The target is alkylmercury lyase from Microbacteriaceae.

Target sequence: MQIEVLHIDECPNLEDAMASLAEVLEELSLGHILITSTLIRSPAEAAKHRFAGSPTVLIEGLDAVPGTEPTSNLACRIYRDGQKIAGSPDKDSLRKAIQAHLRANNSE

Starting minibinder: NNSPEEEEEKKQMMELAEKLAKEIKDPDNRKTMIKIIKHAKRKNASLKYLSKLIKILKEIIEAQ

This is the structural model for those sequences.
């Protein structure tokens, strides 16, 4: 399982995204999975990745929180859940995305 | 390269965004938006992005 975090320079929310991912992986007994971080330095680099604002979490190349369109704007992503606003994905969203990929891989 | 008019418009939008963020009642939401606005200022974010921030800030305030 490949987990990648796309981020921009001085992203204030990168640490929270990395910490949430690490906690979810530990809870799922996947603490051996490496989280790769990738710095997006230009709009051209953003266009080559599925970047949707910083940070973007990709699980097997797919956005962990679907519904946000890719963008070449090098700016912070805003995560909204009802009245709650965050700068990074919440643990429940990350857990659901990881578990969905585990189920898809095992159904064959 | 932005024109002087665009840079002044960005400055006004950033000032408006900071003002709106202070009106957010939820302390976690307020802290998150302040961090995002500060980063946008430091990176001289686009007018399009700043317009999006202001729209979101107004939506948060209207819902509270």
């Amino acid at each position: 399982m490949q987990i990648e975090v796309l981020h921009i320079d001085e992203c204030p929310n990168l640490e929270d995204a990395m910490a949430s991912l690490a906690e979810v992986l530990e809870e799922l007994s996947l603490g051996h999975i490496l989280i790769t971080s990738t710095l997006i330095r230009s709009p051209a680099e953003a266009a080559k990745h599925r970047f949707a604002g910083s940070p973007t979490v990709l699980i097997e190349g797919l956005d962990a929180v679907p519904g946000t369109e890719p963008t070449s704007n090098l700016a912070c992503r805003i995560y909204r859940d009802g009245q709650k606003i965050a700068g990074s994905p919440d643990k429940d969203s990350l857990r659901k995305a990881i578990q969905a990929h585990l189920r898809a891989n095992n159904s064959e | 390269n932005n024109s002087p008019e665009e840079e002044e418009e960005k400055k006004q939008m950033m000032e408006l965004a900071e003002k709106l963020a202070k009106e957010i009642k939820d302390p976690d939401n307020r802290k998150t938006m302040i961090k995002i606005i500060k980063h946008a200022k430091r990176k001289n974010a686009s007018l399009k992005y700043l317009s999006k921030l202001i729209k979101i800030l107004k939506e948060i305030i209207e819902a509270q």

All structures and binding changes here are computer predictions, not laboratory measurements.

## Round 1

Q: Which direction does predicted binding move with K48E in the binder?

A: Upward, and this variant becomes the current lead. K48, in the binder's third helix, has no steady target contact, and E48 only grazes the target's N73. So small a contact hardly explains the gain, though losing a positive charge here may help.

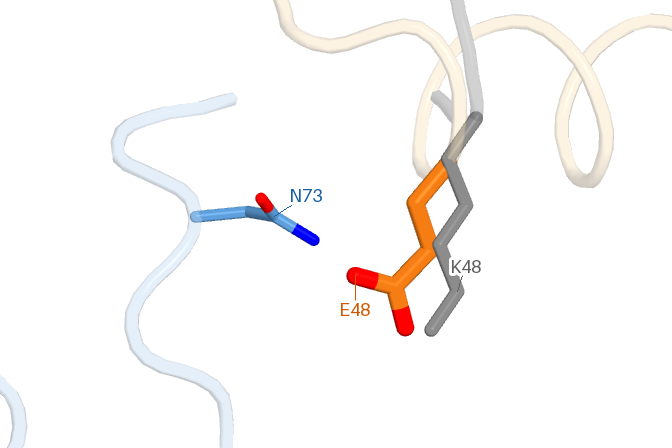
K48E beside target N73, with the old side chain gray, the new one orange and the target's residues blue. Here and below, any dashes link polar atoms that lie close in one sampled model; the description keeps to bonds found in a majority of the models.

## Round 2

Q: Is E48L likely to hurt the interaction with the target?

A: Yes, it is predicted to, so E48 stays. Both side chains merely brush the target's N73. Leucine finds little to pack against, which suggests that this position prefers a polar residue.

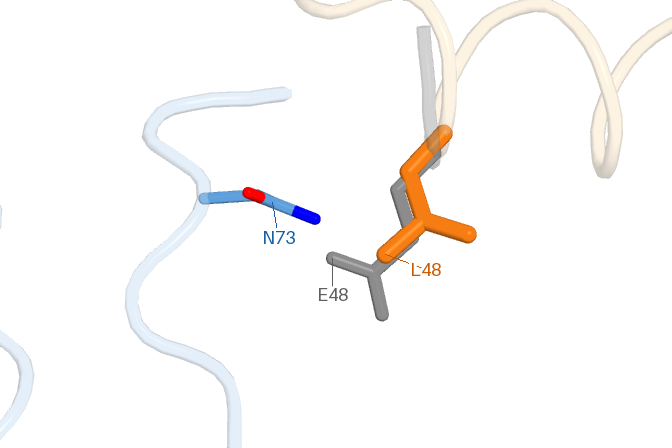
E48L beside target N73.

## Round 3

Q: What happens to binding in the N29D, K35F, H39Y, K43R variant?

A: It is predicted to fall sharply. All four positions lie in the binder's second helix. In the current lead, N29 hydrogen-bonds to the backbone of target Q83 and I85, while K35, H39 and K43 face the target's I8–N13 stretch. The variant cannot be placed reliably on the target, so its contacts are unknown and no one mutation can be blamed.

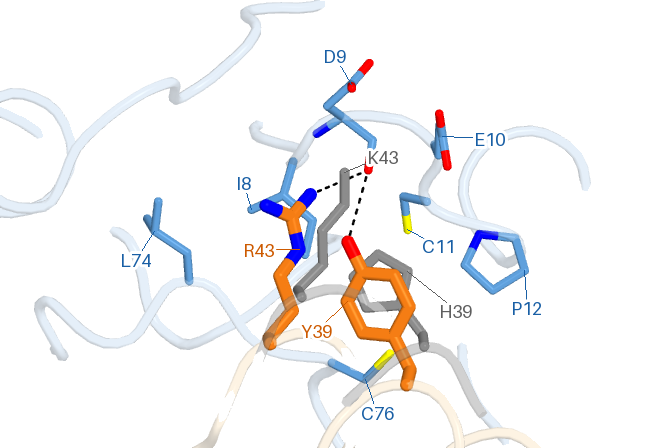
H39Y and K43R with target I8–P12, L74 and C76.

## Round 4

Q: Claim: the I56M variant is a better binder than the current lead. Agree or disagree?

A: Disagree; it is predicted to be about equal, and I56 stays. In the third helix, I56 rests on target I78. The longer methionine also reaches target R80, and binder M33 and I36 now meet I78. Either hydrophobic side chain seems adequate.

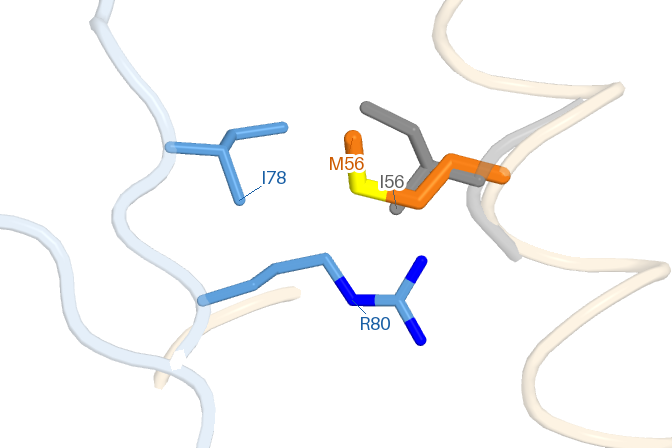
I56M with target I78 and R80.

## Round 5

Q: Will the target be bound less tightly after N29D, R42Y, E48H and Y49F?

A: Yes, much less tightly in the prediction. D29 gains a salt bridge to target K84 but loses the hydrogen bond to Q83. Y42 trades a salt bridge with target E10 for packing and a hydrogen bond to D9, while H48 still grazes N73. Lacking tyrosine's hydroxyl, F49 loses the bond to the target's C76 backbone, and binder K43 loses its D9 salt bridge. These polar losses may together outweigh the gains.

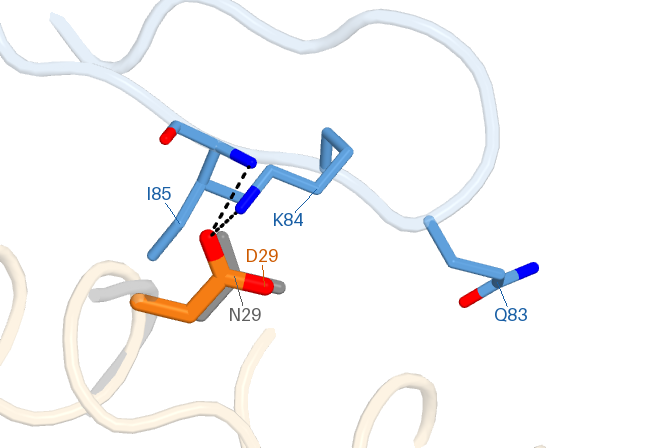
N29D with target Q83, K84 and I85.

## Round 6

Q: Evaluate the effect of N29D, H39Y, E48Y and Y49P on affinity.

A: Predicted affinity decreases greatly. D29 again loses the bond to target Q83, while Y39 keeps the histidine's contacts. Y48 and P49 both lean on target N73, but Y49's contacts with target A75 and C76 vanish. Proline may also distort the third helix, though its share of the loss is unknown.

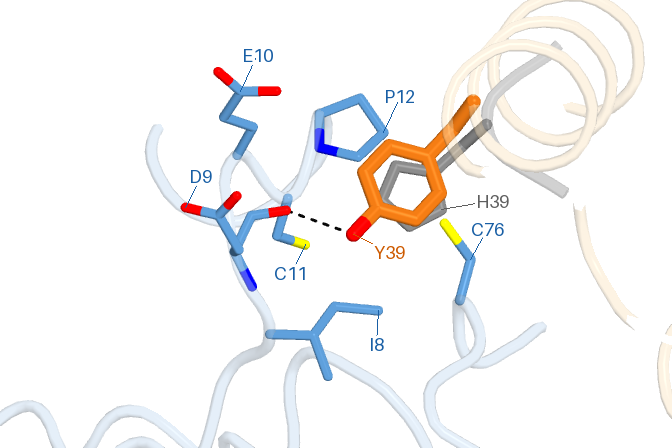
H39Y with target I8–P12 and C76.

## Round 7

Q: Which direction does predicted binding move with R42K?

A: Nowhere; it stays about flat, and R42 is kept. Both residues form a salt bridge from the second helix to target E10, so either positive side chain appears to serve.

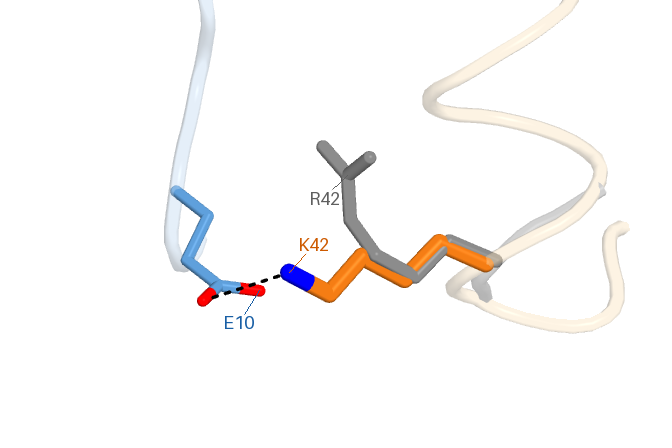
R42K with target E10.

## Round 8

Q: Are N29F, T32F, K43V and A63T likely to hurt the interaction?

A: Yes, the predicted loss is large. F29 cannot make asparagine's hydrogen bonds to the target's Q83 and I85 backbone, and V43 gives up the salt bridges to target D9 and E10. F32 extends threonine's packing from target I85 and A86 to G87, while T63, like alanine, only skims Q83. Stripping polar contacts from both ends of the second helix is a plausible cause.

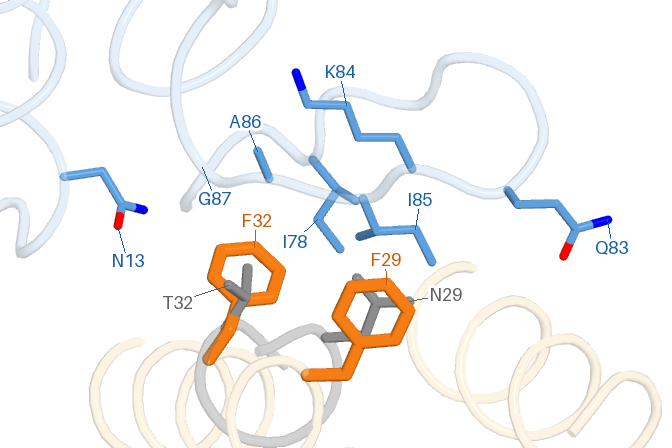
T32F and N29F with target N13, I78 and Q83–G87.

## Round 9

Q: What happens to binding in the K35T variant?

A: It likely stays put, and K35 remains. Lysine lightly touches target P12 and N13, whereas threonine sits against P12. This position seems to contribute little either way.

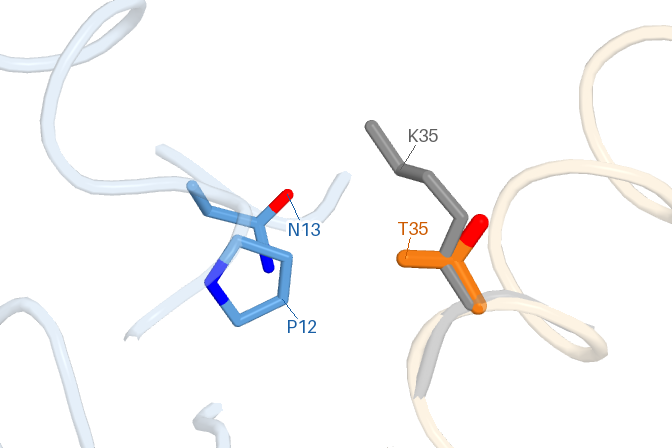
K35T with target P12 and N13.

## Round 10

Q: Claim: the D26S, E48Q, L53Y, E59N variant binds better than the current lead. Agree or disagree?

A: Disagree; it is predicted to bind worse. Loop position 26 has no steady target contact before or after, and Q48 gains a hydrogen bond to target N73. Y53 packs against target I78 and bonds to the C76 backbone, but binder Y49 loses its own bond there. N59 gives up the salt bridge to target R80, which may leave the exchange unfavorable overall.

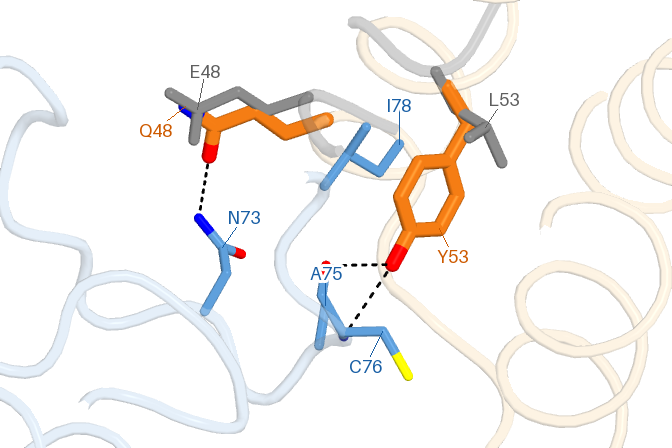
L53Y and E48Q with target N73, A75, C76 and I78.

## Round 11

Q: Will the target be bound less tightly after H39R, R42Q, K43R and S46N?

A: Yes, far less tightly by prediction. R39 retains contact only with target P12 and C76, Q42 has no steady partner, and R43 lies against target I8. Loop residue N46 preserves serine's hydrogen bond to target N73. The salt bridges to the target's D9 and E10 are all gone, suggesting that positive charge helps only when well placed.

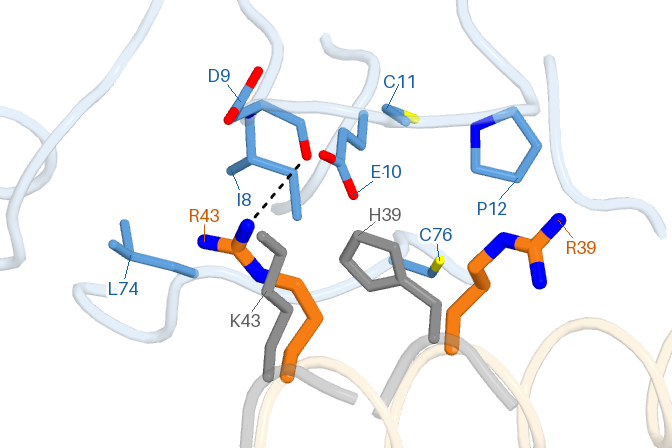
H39R and K43R with target I8–P12, L74 and C76.

## Round 12

Q: Evaluate the effect of E48Q alone on affinity.

A: There is no discernible effect on predicted affinity, and E48 stays. Glutamine grazes target N73 just as glutamate does. A negative charge therefore seems unnecessary, and the loss in round 10 probably involves the other mutations.

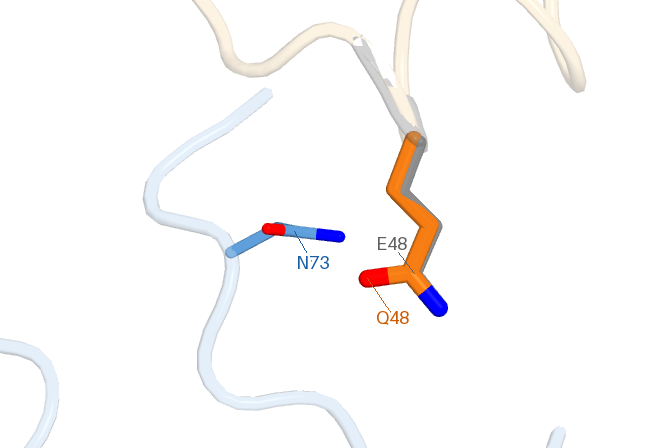
E48Q beside target N73.

## Round 13

Q: Which direction does predicted binding move with E5N, N29D, H39Q and E48K?

A: Steeply downward. Position 5, in the first helix, stays clear of the target, and K48 undoes round 1. D29 pairs with target K84 but forfeits both backbone hydrogen bonds. Q39 loses contact with target E10 and P12, and binder K43 loses its D9 salt bridge. Several of these changes could contribute.

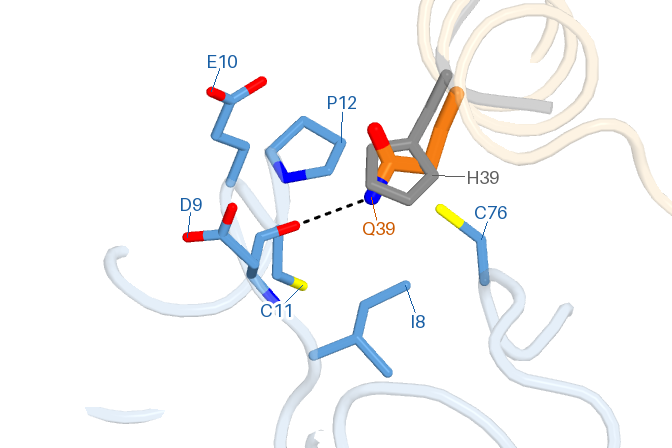
H39Q with target I8–P12 and C76.

## Round 14

Q: Is H39S likely to hurt the interaction?

A: No, predicted binding stays about the same, and H39 is retained. Histidine touches target I8, E10, P12 and C76 and bonds to the D9 backbone, while serine touches only P12. Binder K43 also loses its D9 salt bridge, but it now meets target I8, and binder R42 bonds to the target's E10 backbone. These neighbors may compensate, so a well-connected residue need not be essential.

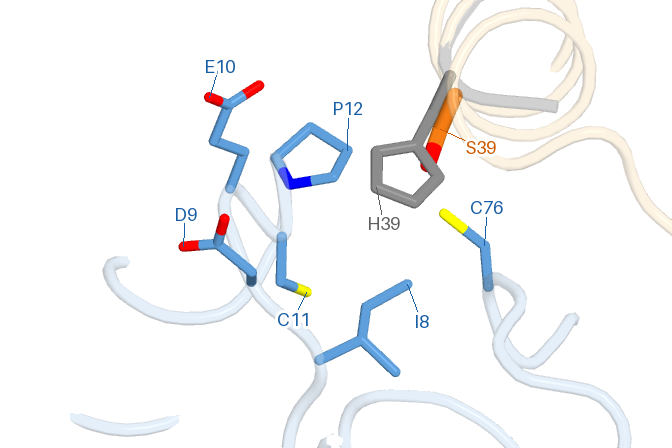
H39S with target I8–P12 and C76.

## Round 15

Q: What happens to binding in the S46P, K52L, I56V, I60L variant?

A: It is predicted to go up, and this variant becomes the current lead. P46 replaces a hydrogen bond to target N73 with packing and may stiffen the loop before the third helix. Position 52 has no steady target contact either way. V56 and L60 keep the isoleucines' contacts with target I78 and I85, while binder Y49 and A63 gain packing on target C76 and Q83. The helix may sit more snugly, but no single mutation can be credited.

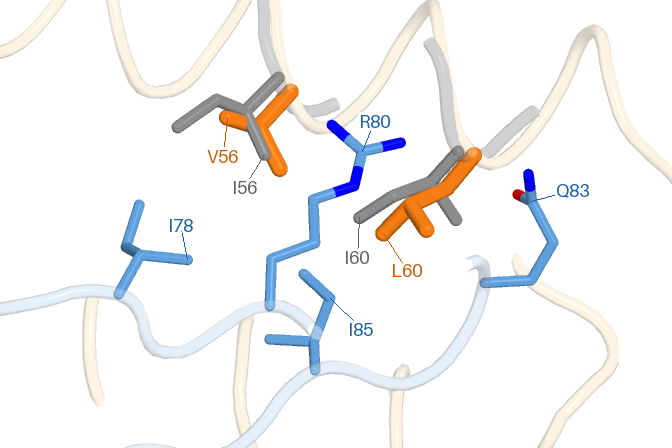
I60L and I56V with target I78, R80, Q83 and I85.

## Round 16

Q: Claim: the P27E variant binds better than the current lead. Agree or disagree?

A: Disagree; the prediction is about equal, so P27 stays. Neither residue, at the start of the second helix, makes steady contact with the target, which fits the lack of change.

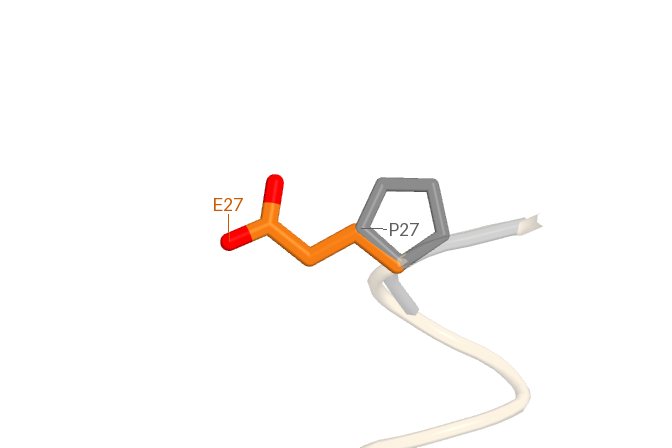
P27E, with no target residue close enough to be drawn.

## Round 17

Q: Will the target be bound less tightly after N29W, K43Y, Y49L and L60Y?

A: Yes, predicted binding is far weaker. The mutations remove the side chains that hydrogen-bond to the target's Q83, I85 and C76 backbone, remove K43's salt bridges, and add bulk beside target I85. No dependable bound arrangement emerges, so any explanation is tentative.

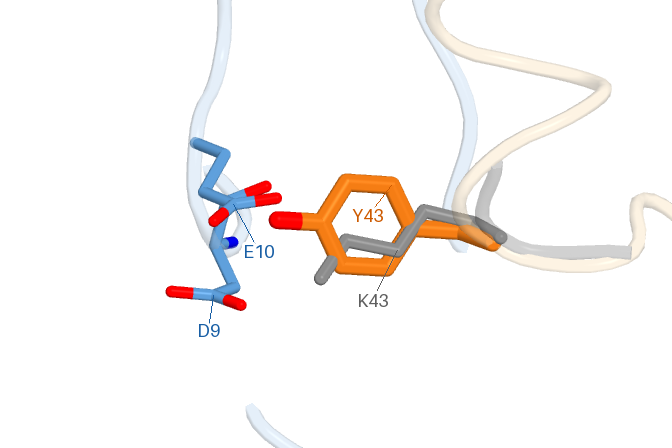
K43Y with target D9 and E10, the variant laid onto the earlier design's pose.

## What this target wants

The best design comes from round 15 and carries S46P, K48E, K52L, I56V and I60L. It is predicted to bind better than the starting minibinder, with a confidently modelled interface.

Final sequence: NNSPEEEEEKKQMMELAEKLAKEIKDPDNRKTMIKIIKHAKRKNAPLEYLSLLIKVLKELIEAQ

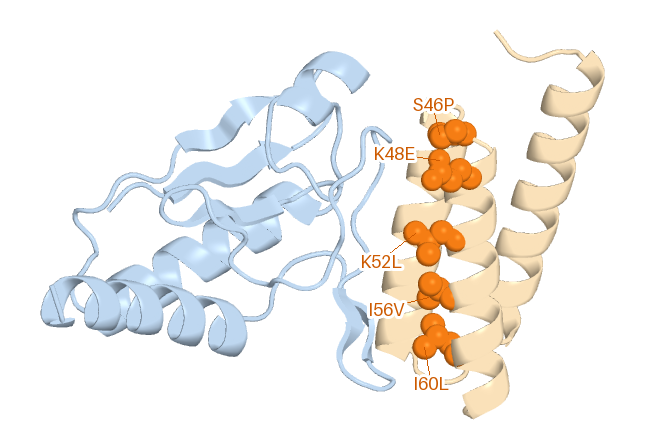
The final complex, with the target pale blue, the binder pale orange and side chains that differ from the start as orange spheres.

The predictions favor positive side chains facing the target's acidic D9 and E10: arginine or lysine at binder position 42, and lysine at 43. They also favor keeping N29 and Y49, which hydrogen-bond to the target's backbone, and E59 opposite target R80. Every variant replacing residue 29, 43, 49 or 59 fares worse, though always with other mutations present.

Moderately sized hydrophobic residues at binder positions 56 and 60 suit target I78 and I85, with T32, M33 and I36 adding packing from the second helix. Position 48 does best with glutamate or glutamine, proline is accommodated at 46, and positions 27, 35 and 39 each tolerate the single substitution tried. The predictions argue against lysine or leucine at 48, and against combinations that trade several hydrogen bonds or salt bridges for bulk.